Mutating a nanobody against a DUF4288 protein

The target was a DUF4288 domain-containing protein from Bacteroidota, possibly a single domain of it. Its site combined nonpolar and aromatic strand residues with polar loops and a neighbouring helix. All structures and binding outcomes here were computed, not measured.

Target sequence: MKKITLYEFESPNIKISMKVYFNDRNELIFDGYDIGKTVNELMGDSDYEYQYTIQFEEAKKIANLFNVNIDEKIAFLKEIKSRFNENDAYSKFGRFMRENNIEFESFTWS

Starting nanobody, numbered sequentially along its chain: QVQLVESGGGSVQAGGSLRLSCAASGNTFDLFISGWFRQAPGKEREGVAALIWDDGKTYYADSVKGRFTVSLDNAKNTVYLQMNSLKPEDTALYYCAAERAPHLSQFRGGENIDYWGQGTQVTVSA

Backbone model:
Amino acid sequence: MKKITLYEFESPNIKISMKVYFNDRNELIFDGYDIGKTVNELMGDSDYEYQYTIQFEEAKKIANLFNVNIDEKIAFLKEIKSRFNENDAYSKFGRFMRENNIEFESFTWS
Amino acid sequence: QVQLVESGGGSVQAGGSLRLSCAASGNTFDLFISGWFRQAPGKEREGVAALIWDDGKTYYADSVKGRFTVSLDNAKNTVYLQMNSLKPEDTALYYCAAERAPHLSQFRGGENIDYWGQGTQVTVSA
Repeated sequence: MKKITLYEFESPNIKISMKVYFNDRNELIFDGYDIGKTVNELMGDSDYEYQYTIQFEEAKKIANLFNVNIDEKIAFLKEIKSRFNENDAYSKFGRFMRENNIEFESFTWS
Repeated sequence: QVQLVESGGGSVQAGGSLRLSCAASGNTFDLFISGWFRQAPGKEREGVAALIWDDGKTYYADSVKGRFTVSLDNAKNTVYLQMNSLKPEDTALYYCAAERAPHLSQFRGGENIDYWGQGTQVTVSA
């Protein structure tokens, strides 16, 4: 399934990549990962992944709030990008979902 | 908008202990990462400890591992830094910081921090 990039950023400390897509089980995935740069390895940093998993029925609620047809998956994903495309996209999307009673699972790995 | 207020700084002999507090007020449910930085005279500000609010995971600079402990009291929206076995090289102005984004390496590097406290001085005499 095609992934839509919400945000990419690079500095001496970090490389950030946040993307949204539908997986093989038709779940909406917000996938973020950060790569700590070599200069920061003394601080104990490495790859750091953070993710939301949203069941299709819950993703339909999001599409309805955006007034977008969820069957047009790429258009729906681009609508997410139009609203959530900055450094804090992960927390803003999480807040949006909580405020609108959208159920989701979240995970972080380090 | 979040306000961070540090307290607990002071002077102590080498080998002593201090506990810093950082009280957060305002819209704190948006906070993802908080932690502590320090800056000694003539040195760059450096990350000391970080804590993820959701799961309580903690991260430390190598220079303080085993001596410092960062913790969160959710009921008080207060982050603590327990500093044990203090050394003269721990002397610095200590800052509380907090961040809404999940970018741990960016936070630990002091980059793009949403909120800073005003700082509290810690002085460790030989």

The binder initially laid CDR3 across the target's Ile14, Ile16, Met18, Asp34 and Tyr50 and the loop at Asn87 and Asp88, while CDR1 met the target's helix at Tyr90 and Arg95. Each candidate was made from, and compared with, the best design so far, called the baseline.

The first candidate changed proline 102 to valine and arginine 108 to tyrosine in CDR3. The proline had rested against the target's Tyr50 and Tyr90, while the arginine had no stable partner. With these mutations introduced, the prediction was looser binding. Valine kept both neighbours and tyrosine reached the target's Asn40 and Leu42, but the pose shifted, and binder Arg100 lost its salt bridge to target Asp88. The contacts gained evidently did not offset the cost.

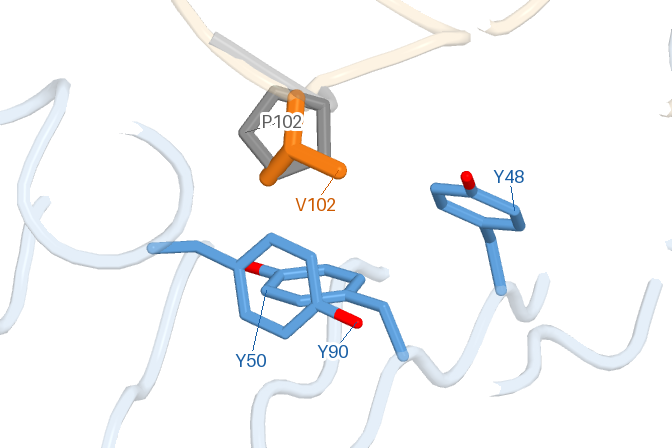
Proline 102 to valine near target Tyr48, Tyr50 and Tyr90, with the old side chain gray, the new one orange and target residues blue. Here and below, any dashes link polar atoms that lie close in one sampled model; the discussion ignores those that don't recur across predictions.

Next came isoleucine 52 to glutamate in CDR2 and arginine 100 to lysine in CDR3. The isoleucine had grazed target Tyr48, and the arginine had paired with target Asp88 and hydrogen-bonded through the backbone to target Ser91. The binder bearing both was predicted to engage less tightly than the baseline. Those contacts all survived, leaving the decline unexplained, though placing glutamate's charge at the edge of the interface may have been costly.

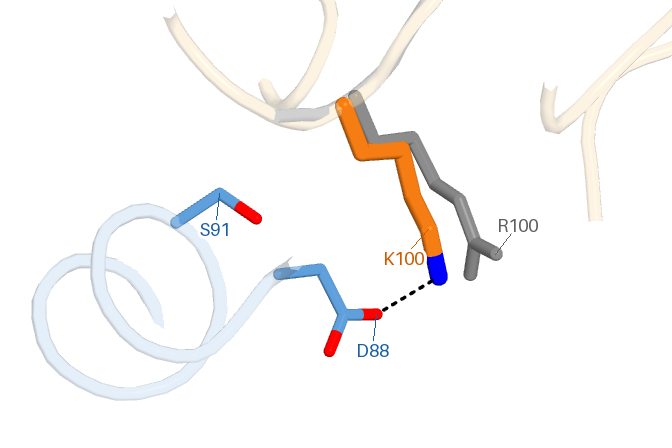
Arginine 100 to lysine beside target Asp88 and Ser91.

The binder was then changed by proline 102 to asparagine, against target Tyr50 and Tyr90, and arginine 108 to phenylalanine, where there had been no lasting contact. What followed was a predicted enhancement, and this became the baseline. Asparagine retained both tyrosines and phenylalanine settled on target Leu42. The pose shifted, loosening Arg100 from target Asp88 but bringing binder Phe32, Asp54 and Lys57 to target Ser91, Arg98 and Thr108, respectively. The first candidate had shifted similarly, so the difference probably lay in the side chains themselves.

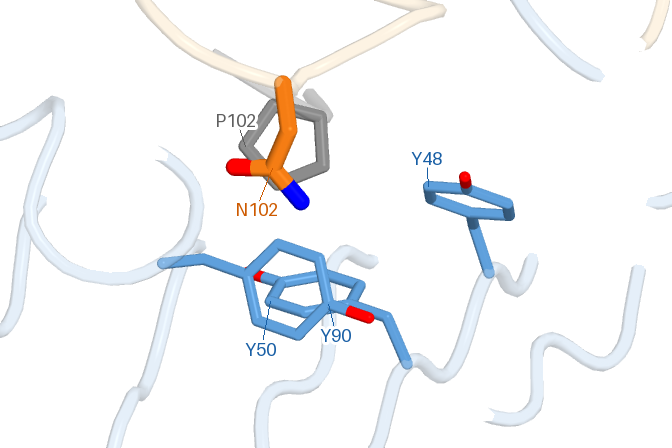
Proline 102 to asparagine near target Tyr48, Tyr50 and Tyr90.

Another CDR3 candidate combined alanine 101 to threonine with glycine 109 to leucine. The alanine had lain against target Asn87 and Asp88, and the glycine had touched nothing consistently. Together the mutations raised predicted affinity, and both were carried forward. Threonine kept the same partners, while leucine reached target Asn13 and Thr38. The added surface plausibly outweighed lost hydrogen bonds from binder His103 to target Tyr50 and binder Gln106 to target Asn87, although neither mutation was isolated.

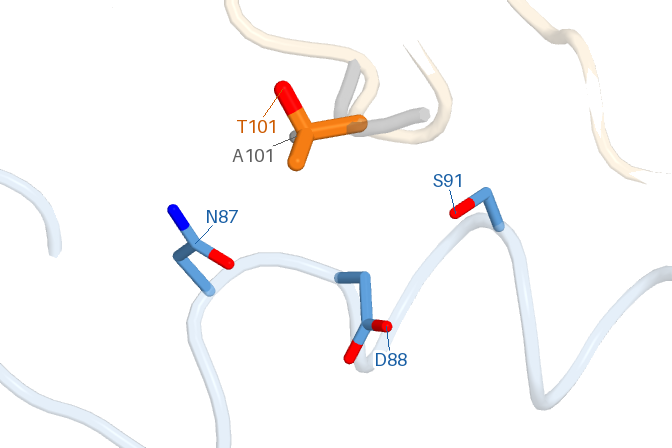
Alanine 101 to threonine near target Asn87, Asp88 and Ser91.

Aspartate 30 to serine altered a CDR1 residue that by now only brushed target Arg95. It was expected to leave affinity intact, and the baseline stood. Serine made equally little contact, suggesting that the starting design's salt bridge here no longer mattered much.

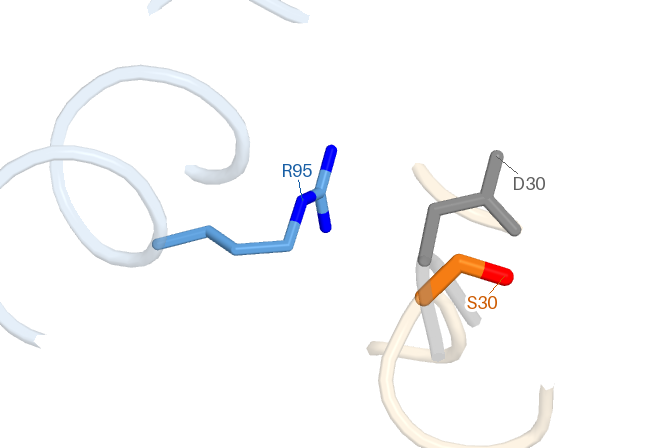
Aspartate 30 to serine beside target Arg95.

Threonine 101 to serine removed a methyl group beside target Asn87 and Asp88. With it introduced, modelled binding held steady, and threonine stayed. Serine kept both contacts and hydrogen-bonded to target Asn87, as did binder Gln106. Either small hydroxyl-bearing residue seemed to suit this polar loop.

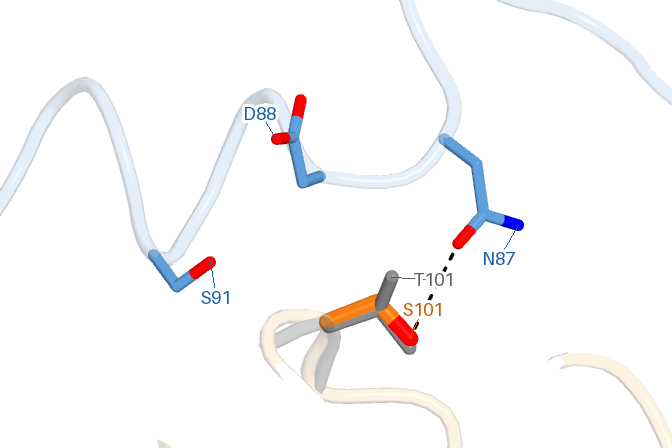
Threonine 101 to serine near target Asn87, Asp88 and Ser91.

Serine 105 to proline replaced a CDR3 residue lying on target Thr38 and Val39. This binder was predicted to engage about as tightly as the baseline and was not adopted. Proline touched target Ile14, Asp34, Val39 and Tyr48, but binder Lys57 lost its hydrogen bond to target Thr108. Gains and losses may have cancelled.

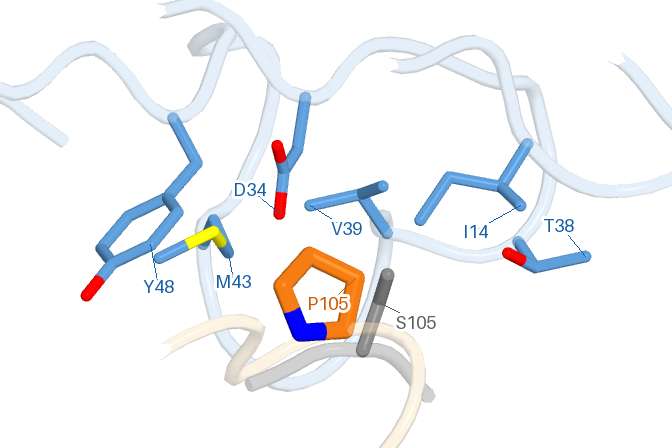
Serine 105 to proline among target Ile14, Asp34, Thr38, Val39, Met43 and Tyr48.

The next changes were phenylalanine 108 to tyrosine and asparagine 112 to aspartate, both in CDR3. The ring had rested on target Leu42, and the amide had hydrogen-bonded to target Asn87. The computed result was impaired binding. Tyrosine kept Leu42 and added a hydrogen bond to target Glu41, but aspartate scarcely reached Asn87. Losing the amide bond could have been responsible, though tyrosine 108 had now appeared in two weaker candidates.

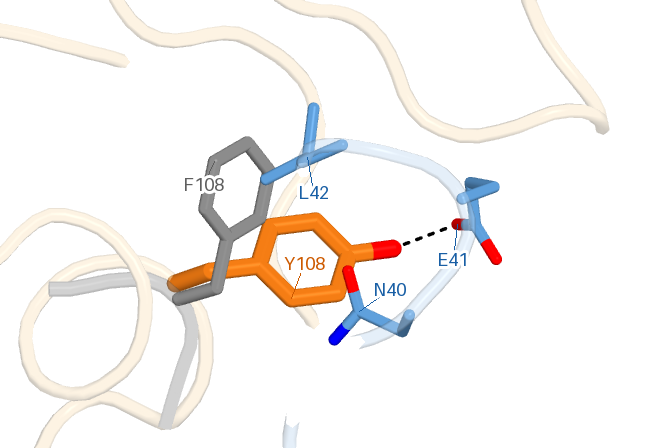
Phenylalanine 108 to tyrosine near target Asn40, Glu41 and Leu42.

Histidine 103 to glutamine was paired with asparagine 112 to leucine. The CDR3 histidine had sat against target Ile16 and hydrogen-bonded to target Asp34 and the Asn87 backbone, while the asparagine also bonded to Asn87. The pair sharply lowered predicted affinity. No reliable pose emerged, so new contacts could not be read. Glutamine may have been unable to match a ring that both packed and bonded, and leucine's side chain could not hydrogen-bond at all.

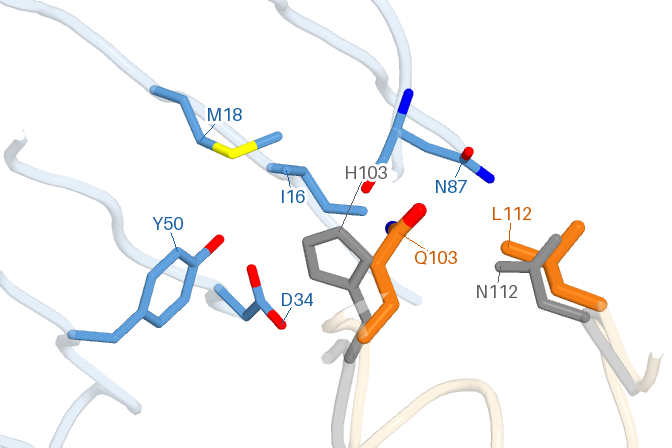
Histidine 103 to glutamine and asparagine 112 to leucine, laid onto the earlier pose near target Ile16, Met18, Asp34, Tyr50 and Asn87.

Arginine 100 to leucine came with asparagine 102 to leucine. In this baseline the arginine again paired with target Asp88, and the asparagine lay against target Tyr50 and Tyr90. The mutations were expected to lower affinity greatly. Leu100 kept the backbone bond to target Ser91 but lost the salt bridge, while Leu102 retained both tyrosines. Nonpolar side chains may have fitted poorly so near the target's polar loop.

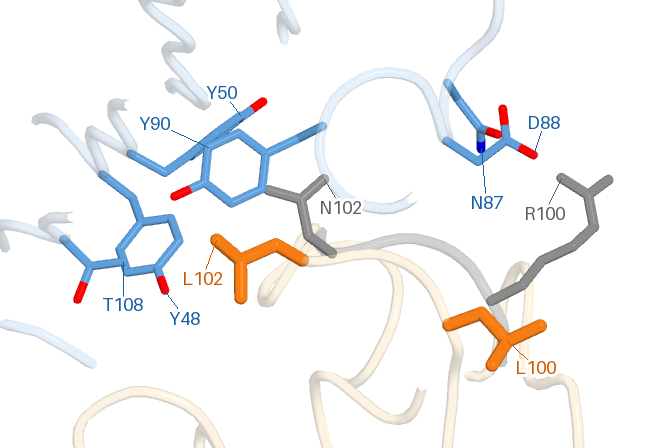
Arginine 100 to leucine and asparagine 102 to leucine near target Tyr48, Tyr50, Asn87, Asp88, Tyr90 and Thr108.

Phenylalanine 32 to leucine changed a CDR1 ring that lay on target Tyr90 and Ser91. With this single mutation, the prediction was far looser binding. Leucine kept only Ser91, and binder Asp54 and Leu104 lost target Arg98 and Tyr48, respectively. The aromatic contact with Tyr90 probably helped seat the neighbouring loops too.

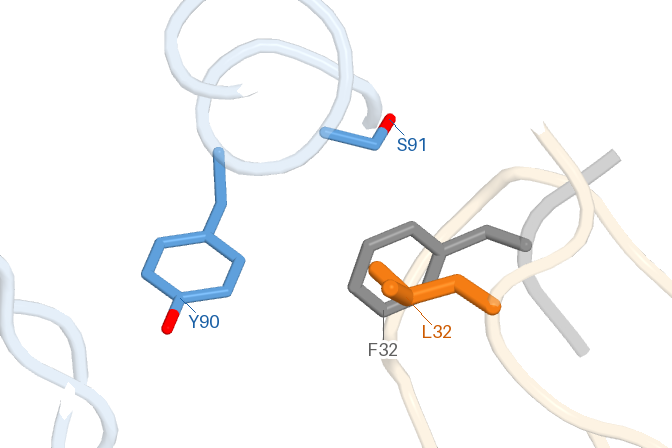
Phenylalanine 32 to leucine beside target Tyr90 and Ser91.

Tyrosine 59 to glutamate, in CDR2, accompanied histidine 103 to glutamine. The tyrosine had touched target Met43, and the histidine had held target Ile16, Asp34 and Asn87. This binder was predicted to engage far less tightly than the baseline, and its placement was uncertain. The recurrence of glutamine 103 cast suspicion on it, although a carboxylate was also a poor partner for methionine.

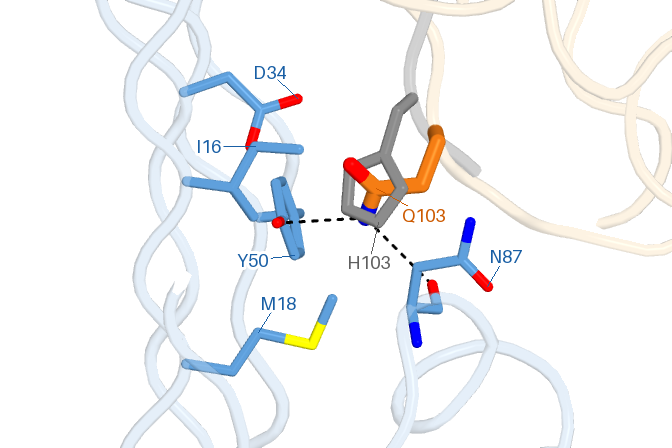
Histidine 103 to glutamine near target Ile16, Met18, Asp34, Tyr50 and Asn87.

CDR3 was next changed by asparagine 102 to aspartate, against target Tyr50 and Tyr90, and leucine 104 to phenylalanine, against target Met43 and Tyr48. Severe predicted impairment followed, with no dependable pose. A charge buried among tyrosines, crowding by the larger ring, or both could have accounted for it.

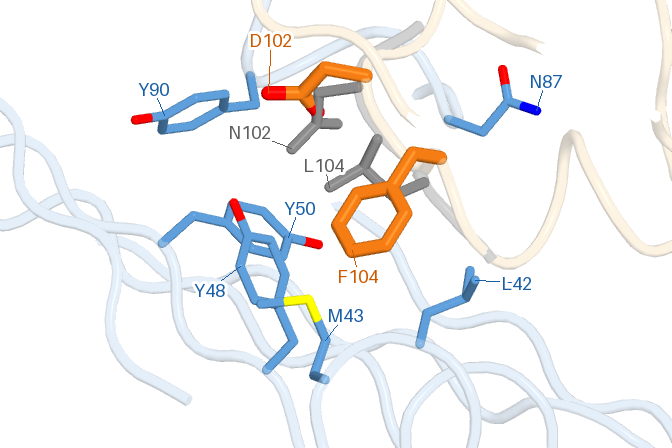
Asparagine 102 to aspartate and leucine 104 to phenylalanine near target Leu42, Met43, Tyr48, Tyr50, Asn87 and Tyr90.

Arginine 100 to glutamine was combined with leucine 109 to glycine. The old residues had paired with target Asp88 and touched target Asn13 and Thr38, respectively. These mutations lowered computed affinity. Glutamine retained only the backbone bond to target Ser91, glycine made no lasting contact, and binder Thr101 and Asn112 both lost target Asn87. Either substitution might have loosened CDR3.

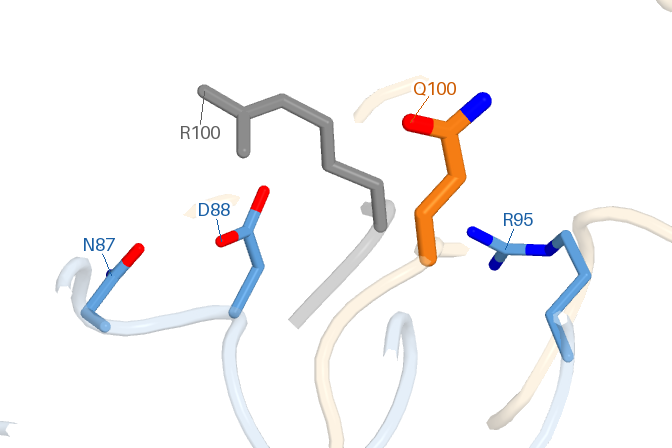
Arginine 100 to glutamine near target Asn87, Asp88 and Arg95.

Lysine 57 to tyrosine, in CDR2, was tried with serine 105 to leucine. The lysine had hydrogen-bonded to target Thr108, and the serine had touched target Thr38 and Val39. The pair was expected to lower affinity. Tyrosine lay on Thr108 and bonded to target Ser110, while leucine reached target Ile14, Asp34 and Tyr48. However, binder Leu104, Phe108 and Leu109 each lost a contact, suggesting that one of the larger side chains displaced CDR3.

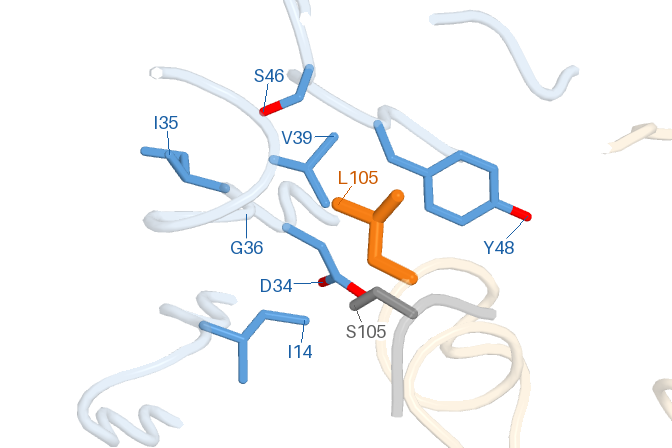
Serine 105 to leucine among target Ile14, Asp34, Ile35, Gly36, Val39, Ser46 and Tyr48.

In CDR1, phenylalanine 29 to glutamine and phenylalanine 32 to glutamate replaced rings resting on target Arg95 and on target Tyr90 and Ser91, respectively. With both introduced, modelled binding was much looser. Glutamine found no stable partner, glutamate kept only Ser91, and binder Asp54 lost target Arg98. As with leucine at 32, losing the ring against Tyr90 was a likely cause.

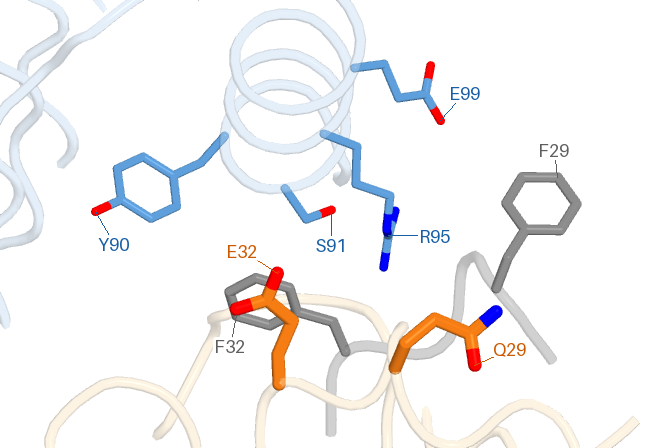
Phenylalanine 29 to glutamine and phenylalanine 32 to glutamate near target Tyr90, Ser91, Arg95 and Glu99.

Arginine 100 to lysine was then tried alone, at the position paired with target Asp88. This binder was predicted to engage about as tightly as the baseline, which was retained. Lysine kept the backbone bond to target Ser91, but the salt bridge vanished, as did binder Asn112's bond to target Asn87. Neither seemed essential, and glutamate 52 became the likelier cause of the earlier decline with lysine, albeit on a different baseline.

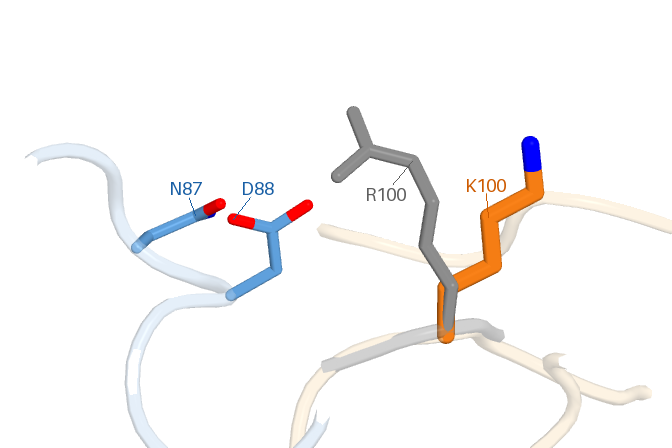
Arginine 100 to lysine beside target Asn87 and Asp88.

The binder was changed by histidine 103 to asparagine and glutamate 111 to leucine. The histidine had engaged target Ile16, Asp34 and Asn87, whereas the CDR3 glutamate barely met target Asn13. A large predicted impairment followed, without a trustworthy pose. Since the glutamate had contributed little contact, the histidine's replacement by a shorter amide was the more probable cause.

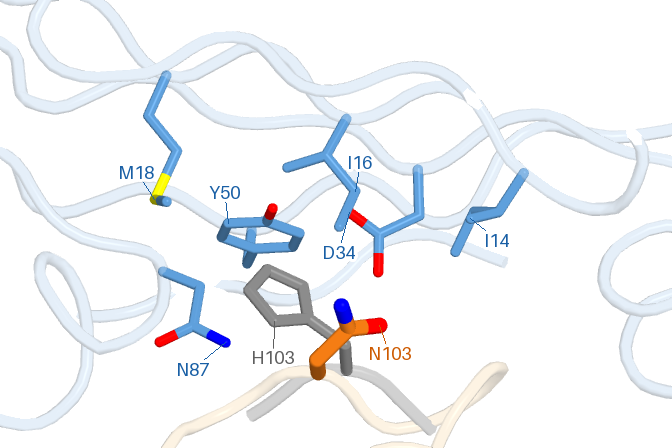
Histidine 103 to asparagine, laid onto the earlier pose near target Ile14, Ile16, Met18, Asp34, Tyr50 and Asn87.

Serine 105 to isoleucine revisited the position on target Thr38 and Val39. It raised predicted affinity and became the baseline. Isoleucine packed against target Ile14, Asp34, Gly36, Asp47 and Tyr48, and binder His103 regained target Met18, although binder Leu109 left target Thr38. Proline and leucine had reached much the same patch without a net gain, so isoleucine's shape, branched close to the backbone, may have mattered beyond its hydrophobicity. Leucine, however, had not been tested alone.

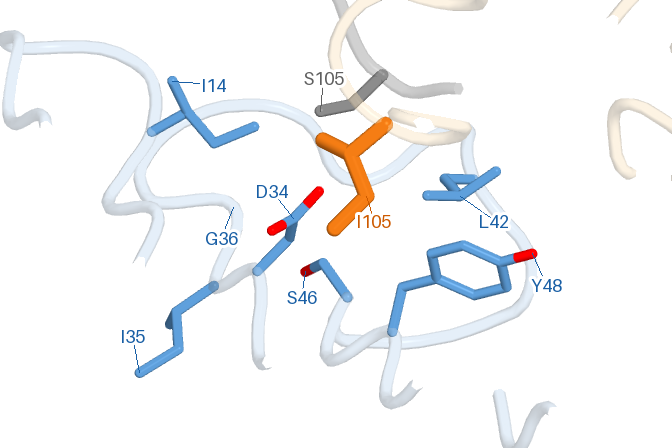
Serine 105 to isoleucine among target Ile14, Asp34, Ile35, Gly36, Leu42, Ser46 and Tyr48.

That design was the best overall, with a confidently modelled interface and predicted binding far better than at the start. It carried alanine 101 to threonine, proline 102 to asparagine, serine 105 to isoleucine, arginine 108 to phenylalanine and glycine 109 to leucine.

Final sequence: QVQLVESGGGSVQAGGSLRLSCAASGNTFDLFISGWFRQAPGKEREGVAALIWDDGKTYYADSVKGRFTVSLDNAKNTVYLQMNSLKPEDTALYYCAAERTNHLIQFFLGENIDYWGQGTQVTVSA

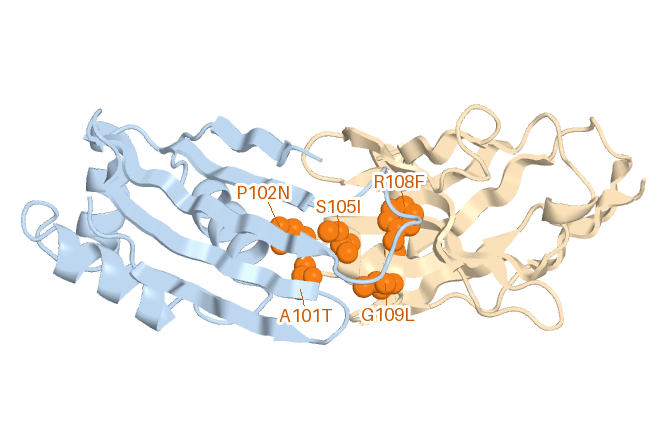
The final complex, with the target pale blue, the binder pale orange and the side chains differing from the start as orange spheres.

The predictions favored a binder with an aromatic Phe32 against target Tyr90, His103 bonding to target Asp34 and the Asn87 backbone, and a branched, nonpolar Ile105 against target Ile14 and Tyr48. Beside target Asn87 and Asp88, position 101 accepted threonine or serine, and position 100 accepted arginine or lysine. Evidence from paired mutations also supported neutral, polar Asn102 against target Tyr50 and Tyr90, Phe108 on target Leu42, and leucine at 109. In CDR2, Asp54 and Lys57 supplied polar links to target Arg98 and Thr108.

The clearest thing to avoid was removing the ring at binder position 32. Replacing His103 also accompanied large predicted losses every time, though always alongside another mutation. With the same caveat, the predictions disfavored uncharged residues at 100, extra bulk at 104, and new acidic side chains at 52, 59, 102 or 112. Additional contacts alone did not ensure a predicted gain, and this target appeared to reward side chains that filled its surface while leaving the binder's Phe32 and His103 seated.